Our target is flavin reductase: MKIGIIGASKGVGYSLLTLALEENHQVSALLRNPSKITIENHNLNIIKGNIRDPEAVQSIVKNQDAICICIGIPPTQKPVDVFSIGAKNVLQAMASESSHQKLISVSGIGAGETKGHGGFLYDRILNPLLLKTIYQDKDRQEEIIKKSNVDWLIVRPGFLTDGQRTQKYQVIEDLTGIKAGNISRSDVADFILKQLTNPTHFGKTPLITY

We start from this antibody Fv, numbered sequentially along each chain: VH: QVQLQQPGTDLVKPGASVKLSCKASGYTSPVYILHWVKQRPGQGLEWIGNIIPFLDAINQNEKFKNKATLTVDKSSSTAYMHLSSLTSEDSAVYYCAIRTDDGMYWGQGTTLTVSS VL: DIVMTQSQKFMSTSVGDRVSVTCKASQNIDDLLAWYQQKPGQSPKALIYSASTRVSGVPDRFTGSGSGTDFTLTISDVQSEDLTEYFCEQFSQLPTTFGGGTKLEIK

Every structure and binding outcome here is computed, not measured.

## Heavy 54 and 101

With leucine in place of heavy Phe54 and tryptophan in place of heavy Asp101, predicted affinity stands far below that of the starting design. The leucine keeps target Tyr122 and Phe159 but loses Leu126. The aspartate hydrogen-bonds to the target backbone at Phe120 and Leu121 and pairs with Lys179; tryptophan only grazes that backbone stretch. Losing this polar anchor probably hurts, though we cannot separate the substitutions.

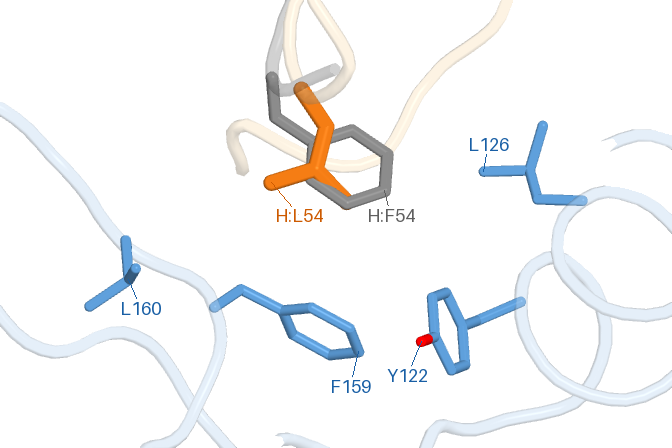
Leucine (orange) in place of heavy Phe54 (gray), with target Tyr122, Leu126, Phe159 and Leu160 (blue). These views use one predicted model apiece and draw its polar contacts as dashes; only those that persist from model to model count as bonds in the text.

## Heavy 30 and 59

The variant with alanine in place of heavy Pro30 and leucine in place of heavy Asn59 is predicted to gain affinity. Where proline rests against target Thr161 and Asn182, heavy Ala30 and Thr28 now form backbone hydrogen bonds to that asparagine, perhaps because the loop is freer. The leucine settles against target Leu130, which heavy Asn59 hardly reaches. Either could help, and both enter our working design.

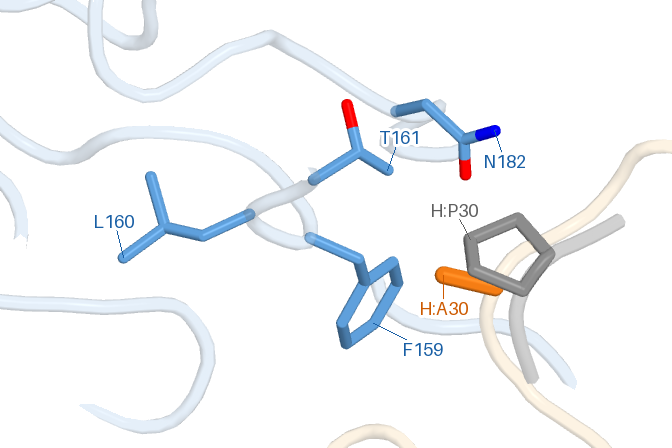
Alanine in place of heavy Pro30, with target Phe159, Leu160, Thr161 and Asn182.

## Heavy 33 and 99

Putting phenylalanine in place of heavy Ile33 and tyrosine in place of heavy Arg99 severely compromises modelled affinity. Phenylalanine trades target Leu126 for Ile125, and tyrosine largely gives up arginine's contact with target Leu121. The hydrogen bonds to target Asn182 disappear too, suggesting that the rings disturb the surrounding fit.

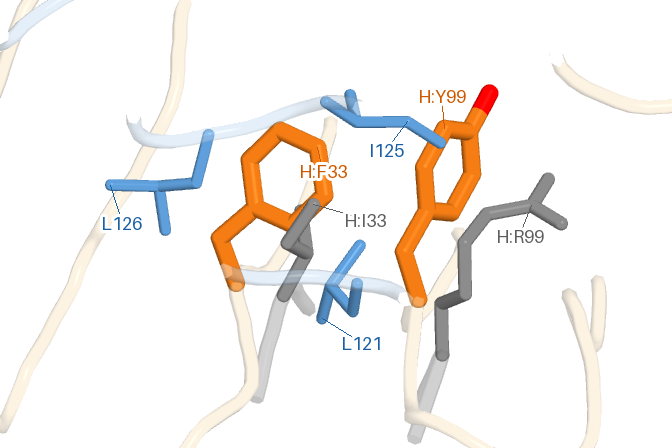
Phenylalanine and tyrosine in place of heavy Ile33 and Arg99, with target Leu121, Ile125 and Leu126.

## Heavy 33 and light 91

According to the prediction, methionine in place of heavy Ile33 and leucine in place of light Phe91 make the binder worse at holding the target. Methionine keeps target Leu126 but loses Leu121. The phenylalanine lies against target Phe120 and Ile125, whereas leucine only brushes Ile125 and Leu129. Both replacements are hydrophobic, so shape seems to matter.

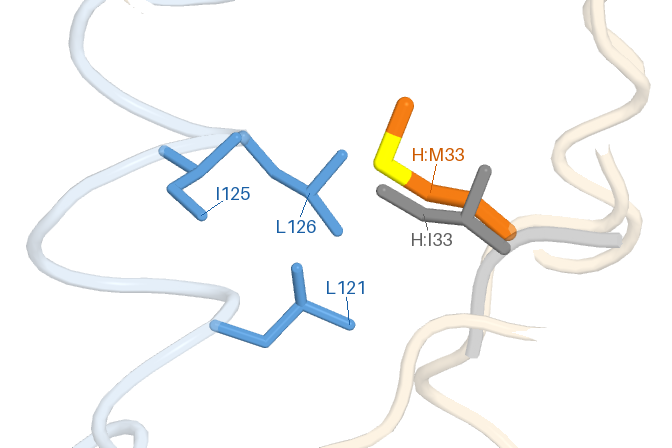
Methionine in place of heavy Ile33, with target Leu121, Ile125 and Leu126.

## Heavy 30 and light 91

Carrying glycine in place of heavy Ala30 and isoleucine in place of light Phe91, the binder is greatly impaired in predicted binding. Glycine loses the hydrogen bond to target Asn182, and neighbouring heavy Val31 leaves target Leu121. Isoleucine holds target Ile125 but not Phe120. A floppier loop and a missing ring may both contribute.

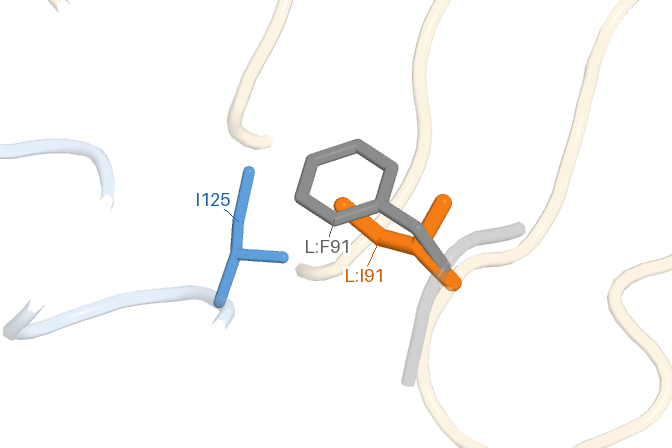
Isoleucine in place of light Phe91, with target Ile125 and the old binder laid onto the new pose.

## Heavy 55 and light 50

Lysine in place of heavy Leu55, with proline in place of light Ser50, gives a predicted affinity gain. Lysine keeps target Pro75 and Leu131, presumably through its hydrocarbon stem, and proline keeps target Phe120. The additions come nearby: heavy Ile52 meets target Leu130, light Leu32 meets target Ile125, and light Tyr49 meets target Phe120. That broader packing may explain the gain, and we carry both substitutions forward.

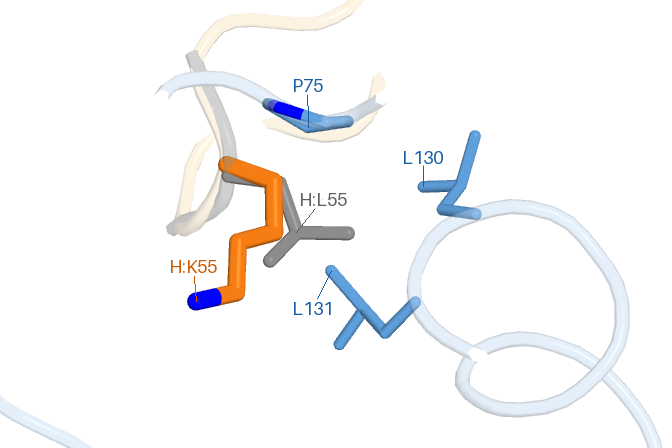
Lysine in place of heavy Leu55, with target Pro75, Leu130 and Leu131.

## Heavy 31 and light 91

With isoleucine in place of heavy Val31 and leucine in place of light Phe91, computed affinity falls below that of the working design. Isoleucine retains target Phe159 but drops Tyr122, and leucine again fails to reproduce the ring's packing against target Phe120 and Ile125. The binder shifts, and new contacts elsewhere apparently cannot offset these losses and the broken hydrogen bonds to target Asn182.

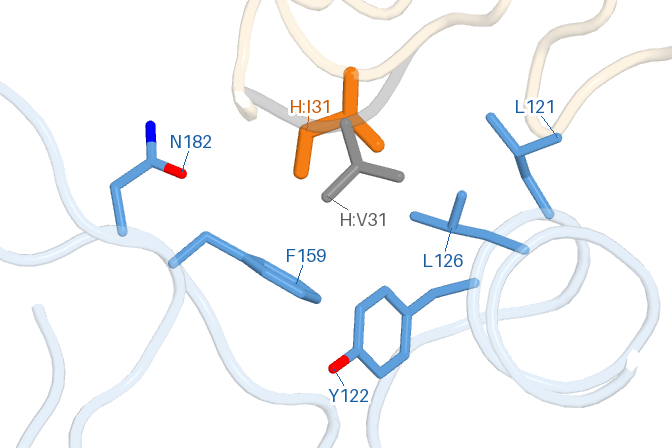
Isoleucine in place of heavy Val31, with target Leu121, Tyr122, Leu126, Phe159 and Asn182.

## Heavy 32 and light 31

The variant with isoleucine in place of heavy Tyr32 and tyrosine in place of light Asp31 is expected to lose a great deal of affinity. In the working design, heavy Tyr32 only skims target Leu121, while light Asp31 forms a salt bridge with target Arg124. Removing that charge is a plausible cost, but the variant cannot be placed reliably, so its contacts are unknown.

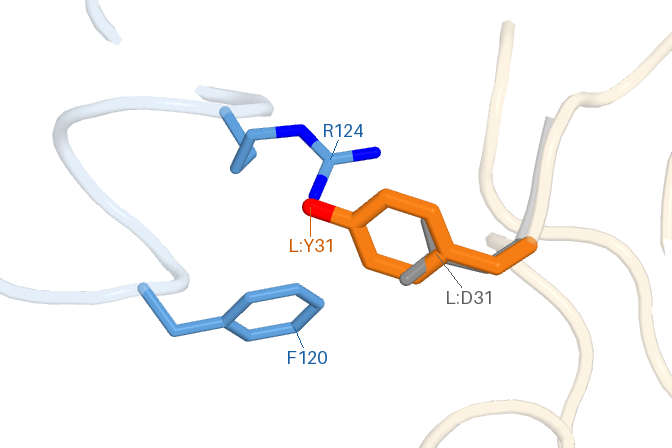
Tyrosine in place of light Asp31, laid onto the earlier design's pose, with target Phe120 and Arg124.

## Heavy 31 and light 91 again

Methionine in place of heavy Val31, together with serine in place of light Phe91, sharply compromises predicted affinity. The valine sits against target Tyr122 and Phe159, and the phenylalanine against target Phe120 and Ile125. We have no dependable arrangement for the variant, though small, polar serine seems ill suited to covering that hydrophobic surface.

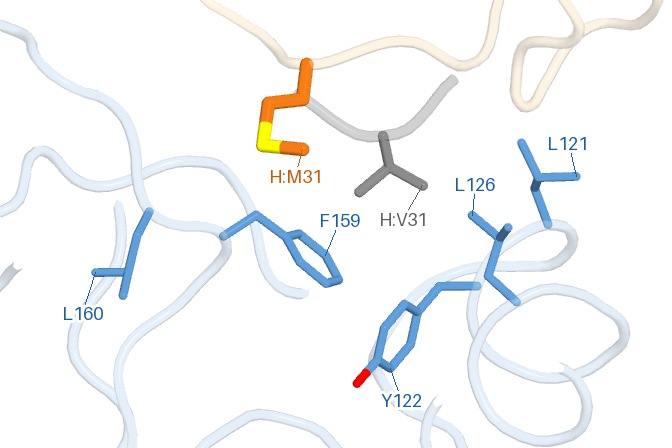
Methionine in place of heavy Val31, laid onto the earlier design's pose, with target residues including Tyr122 and Phe159.

## Heavy 55 and light 95

By the prediction, tyrosine in place of heavy Lys55 and serine in place of light Pro95 leave the binder about as good at holding the target. Tyrosine keeps target Pro75 and Leu131 and adds Leu126 and Leu130, but heavy Ile52 and Phe54 give up contacts, so packing may simply be redistributed. Light position 95 makes no lasting contact either way. We adopt neither substitution.

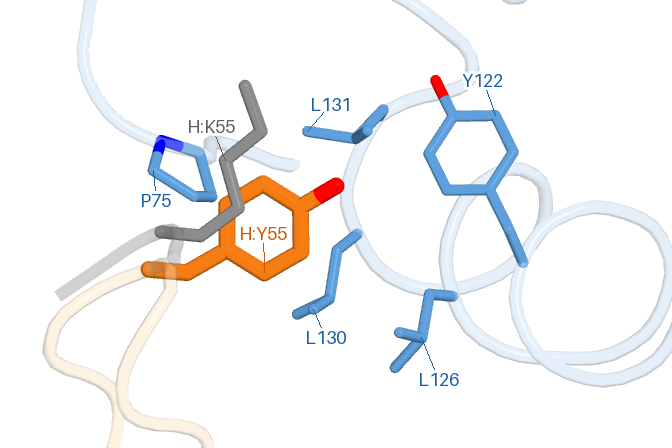
Tyrosine in place of heavy Lys55, with target Pro75, Tyr122, Leu126, Leu130 and Leu131.

## Light 31 and 91

Carrying isoleucine in place of light Asp31 and tryptophan in place of light Phe91, the binder is heavily impaired in modelled binding. Isoleucine cannot replace the salt bridge to target Arg124, and tryptophan may be too bulky for phenylalanine's seat on target Phe120 and Ile125. With no trustworthy structure of this complex, the cause stays uncertain.

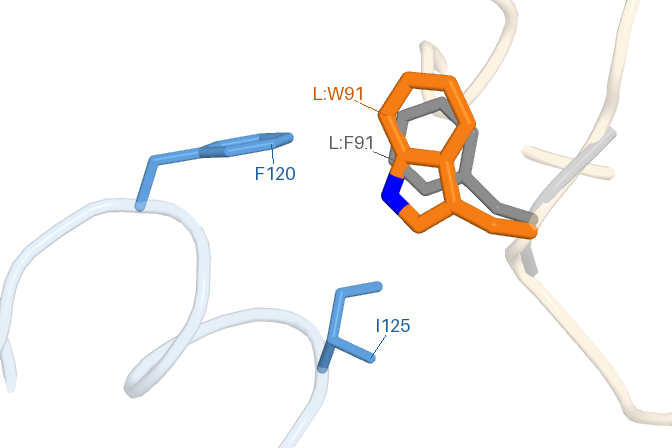
Tryptophan in place of light Phe91, laid onto the earlier design's pose, with target Phe120 and Ile125.

## Light 30 and 94

Serine in place of light Asp30, with methionine in place of light Leu94, gives roughly equal predicted affinity. Serine hydrogen-bonds to target Arg124, which the aspartate scarcely meets, and methionine takes over leucine's contact with target Leu129. The new bond brings no evident benefit, perhaps because water competes for it. The working design stays.

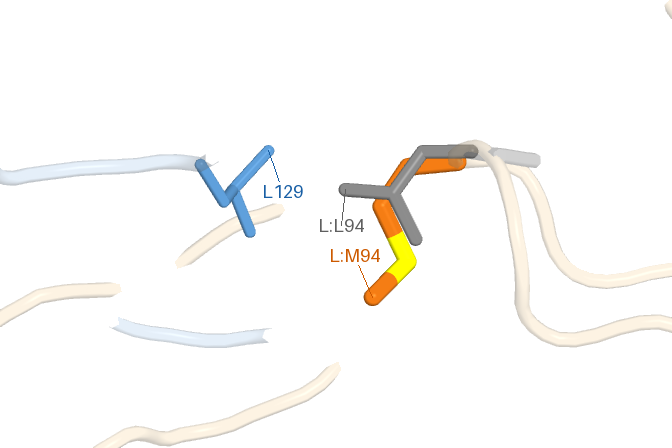
Methionine in place of light Leu94, with target Leu129.

## Heavy 99 and light 49

With leucine in place of heavy Arg99 and phenylalanine in place of light Tyr49, predicted affinity stands far below that of the working design. Locally, little seems lost: leucine still meets target Leu121, and phenylalanine keeps target Phe120 while adding Ile125. But light Leu32 loses target Phe120, and light Phe91 loses target Phe120 and Ile125, so the damage may be indirect.

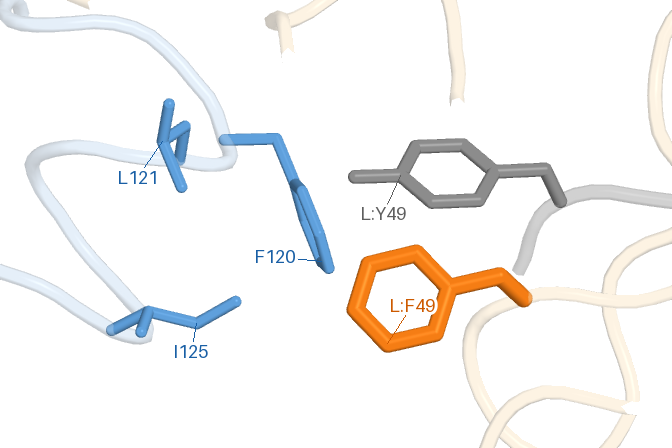
Phenylalanine in place of light Tyr49, with target Phe120, Leu121 and Ile125.

## Light 32 and 91

The variant with glutamine in place of light Leu32 and methionine in place of light Phe91 is predicted to lose affinity steeply. Both original residues press against target Phe120 and Ile125. Polar glutamine merely grazes target Arg124 and Pro128, and methionine keeps only Ile125. Uncovering target Phe120 probably contributes, as may the lost hydrogen bonds to target Asn182.

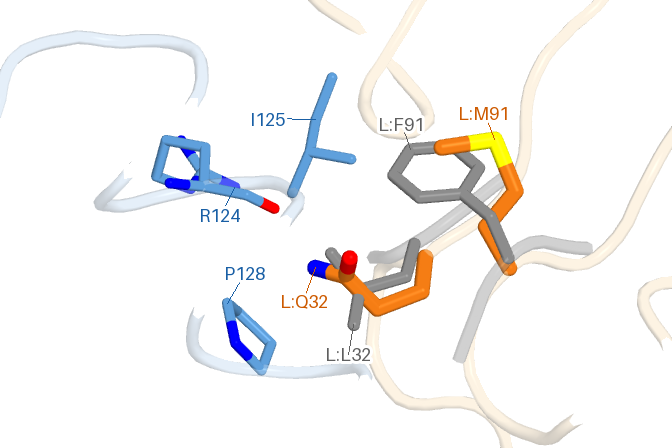
Glutamine and methionine in place of light Leu32 and Phe91, with target Arg124, Ile125 and Pro128 and the old binder laid onto the new pose.

## Heavy 29 and light 94

Putting aspartate in place of heavy Ser29 and phenylalanine in place of light Leu94 leaves computed affinity about the same. Heavy position 29 hardly reaches target Asn182 in either form, and phenylalanine rests on target Leu129 as leucine does. These positions appear tolerant, and neither substitution is kept.

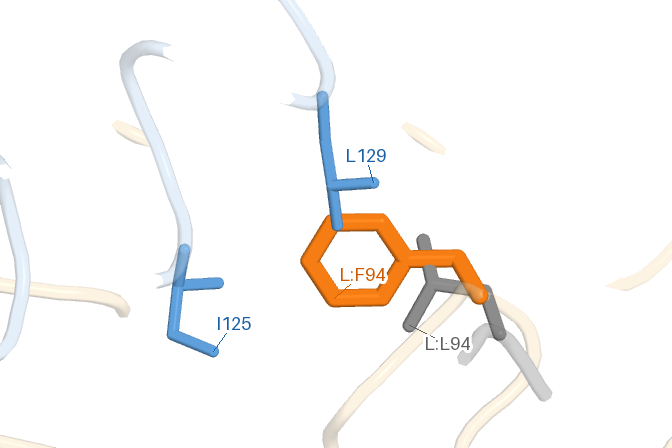
Phenylalanine in place of light Leu94, with target Ile125 and Leu129.

## What this target wants

Our best design carries heavy Ala30, Lys55 and Leu59 and light Pro50, and is predicted to bind far better than the start: VH: QVQLQQPGTDLVKPGASVKLSCKASGYTSAVYILHWVKQRPGQGLEWIGNIIPFKDAILQNEKFKNKATLTVDKSSSTAYMHLSSLTSEDSAVYYCAIRTDDGMYWGQGTTLTVSS VL: DIVMTQSQKFMSTSVGDRVSVTCKASQNIDDLLAWYQQKPGQSPKALIYPASTRVSGVPDRFTGSGSGTDFTLTISDVQSEDLTEYFCEQFSQLPTTFGGGTKLEIK

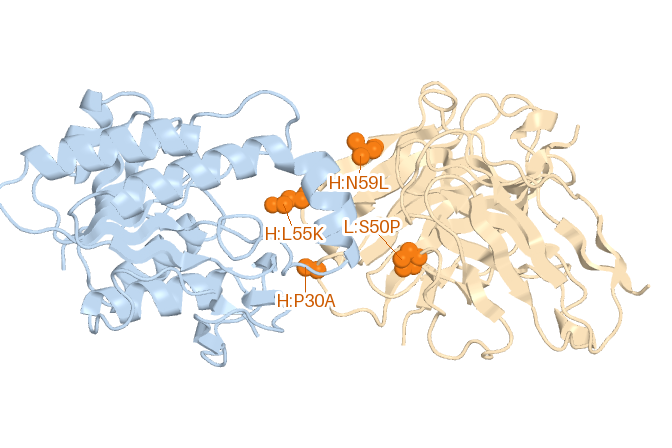
The final complex, with the target pale blue, the binder pale orange and side chains that differ from the start as orange spheres.

The predictions favor closely fitted hydrophobic cover for the target's helical surface. Light Leu32, Tyr49, Pro50 and Phe91 gather around target Phe120 and Ile125. Heavy Val31, Ile33, Ile52, Phe54 and Arg99 cover target Leu121, Tyr122, Leu126, Leu130 and nearby Phe159.

They also favor keeping the polar anchors: heavy Asp101 at the target backbone and Lys179, light Asp31 at target Arg124, and backbone hydrogen bonds from heavy Thr28 and Ala30 to target Asn182. There is latitude at heavy 55, for lysine or tyrosine, and at light 94, for leucine, methionine or phenylalanine.

They argue against removing those anchoring aspartates, putting rings at heavy 33 and 99, or replacing light Phe91, since every variant lacking it fares worse. Because substitutions always come in pairs here, each preference for a single position remains an inference.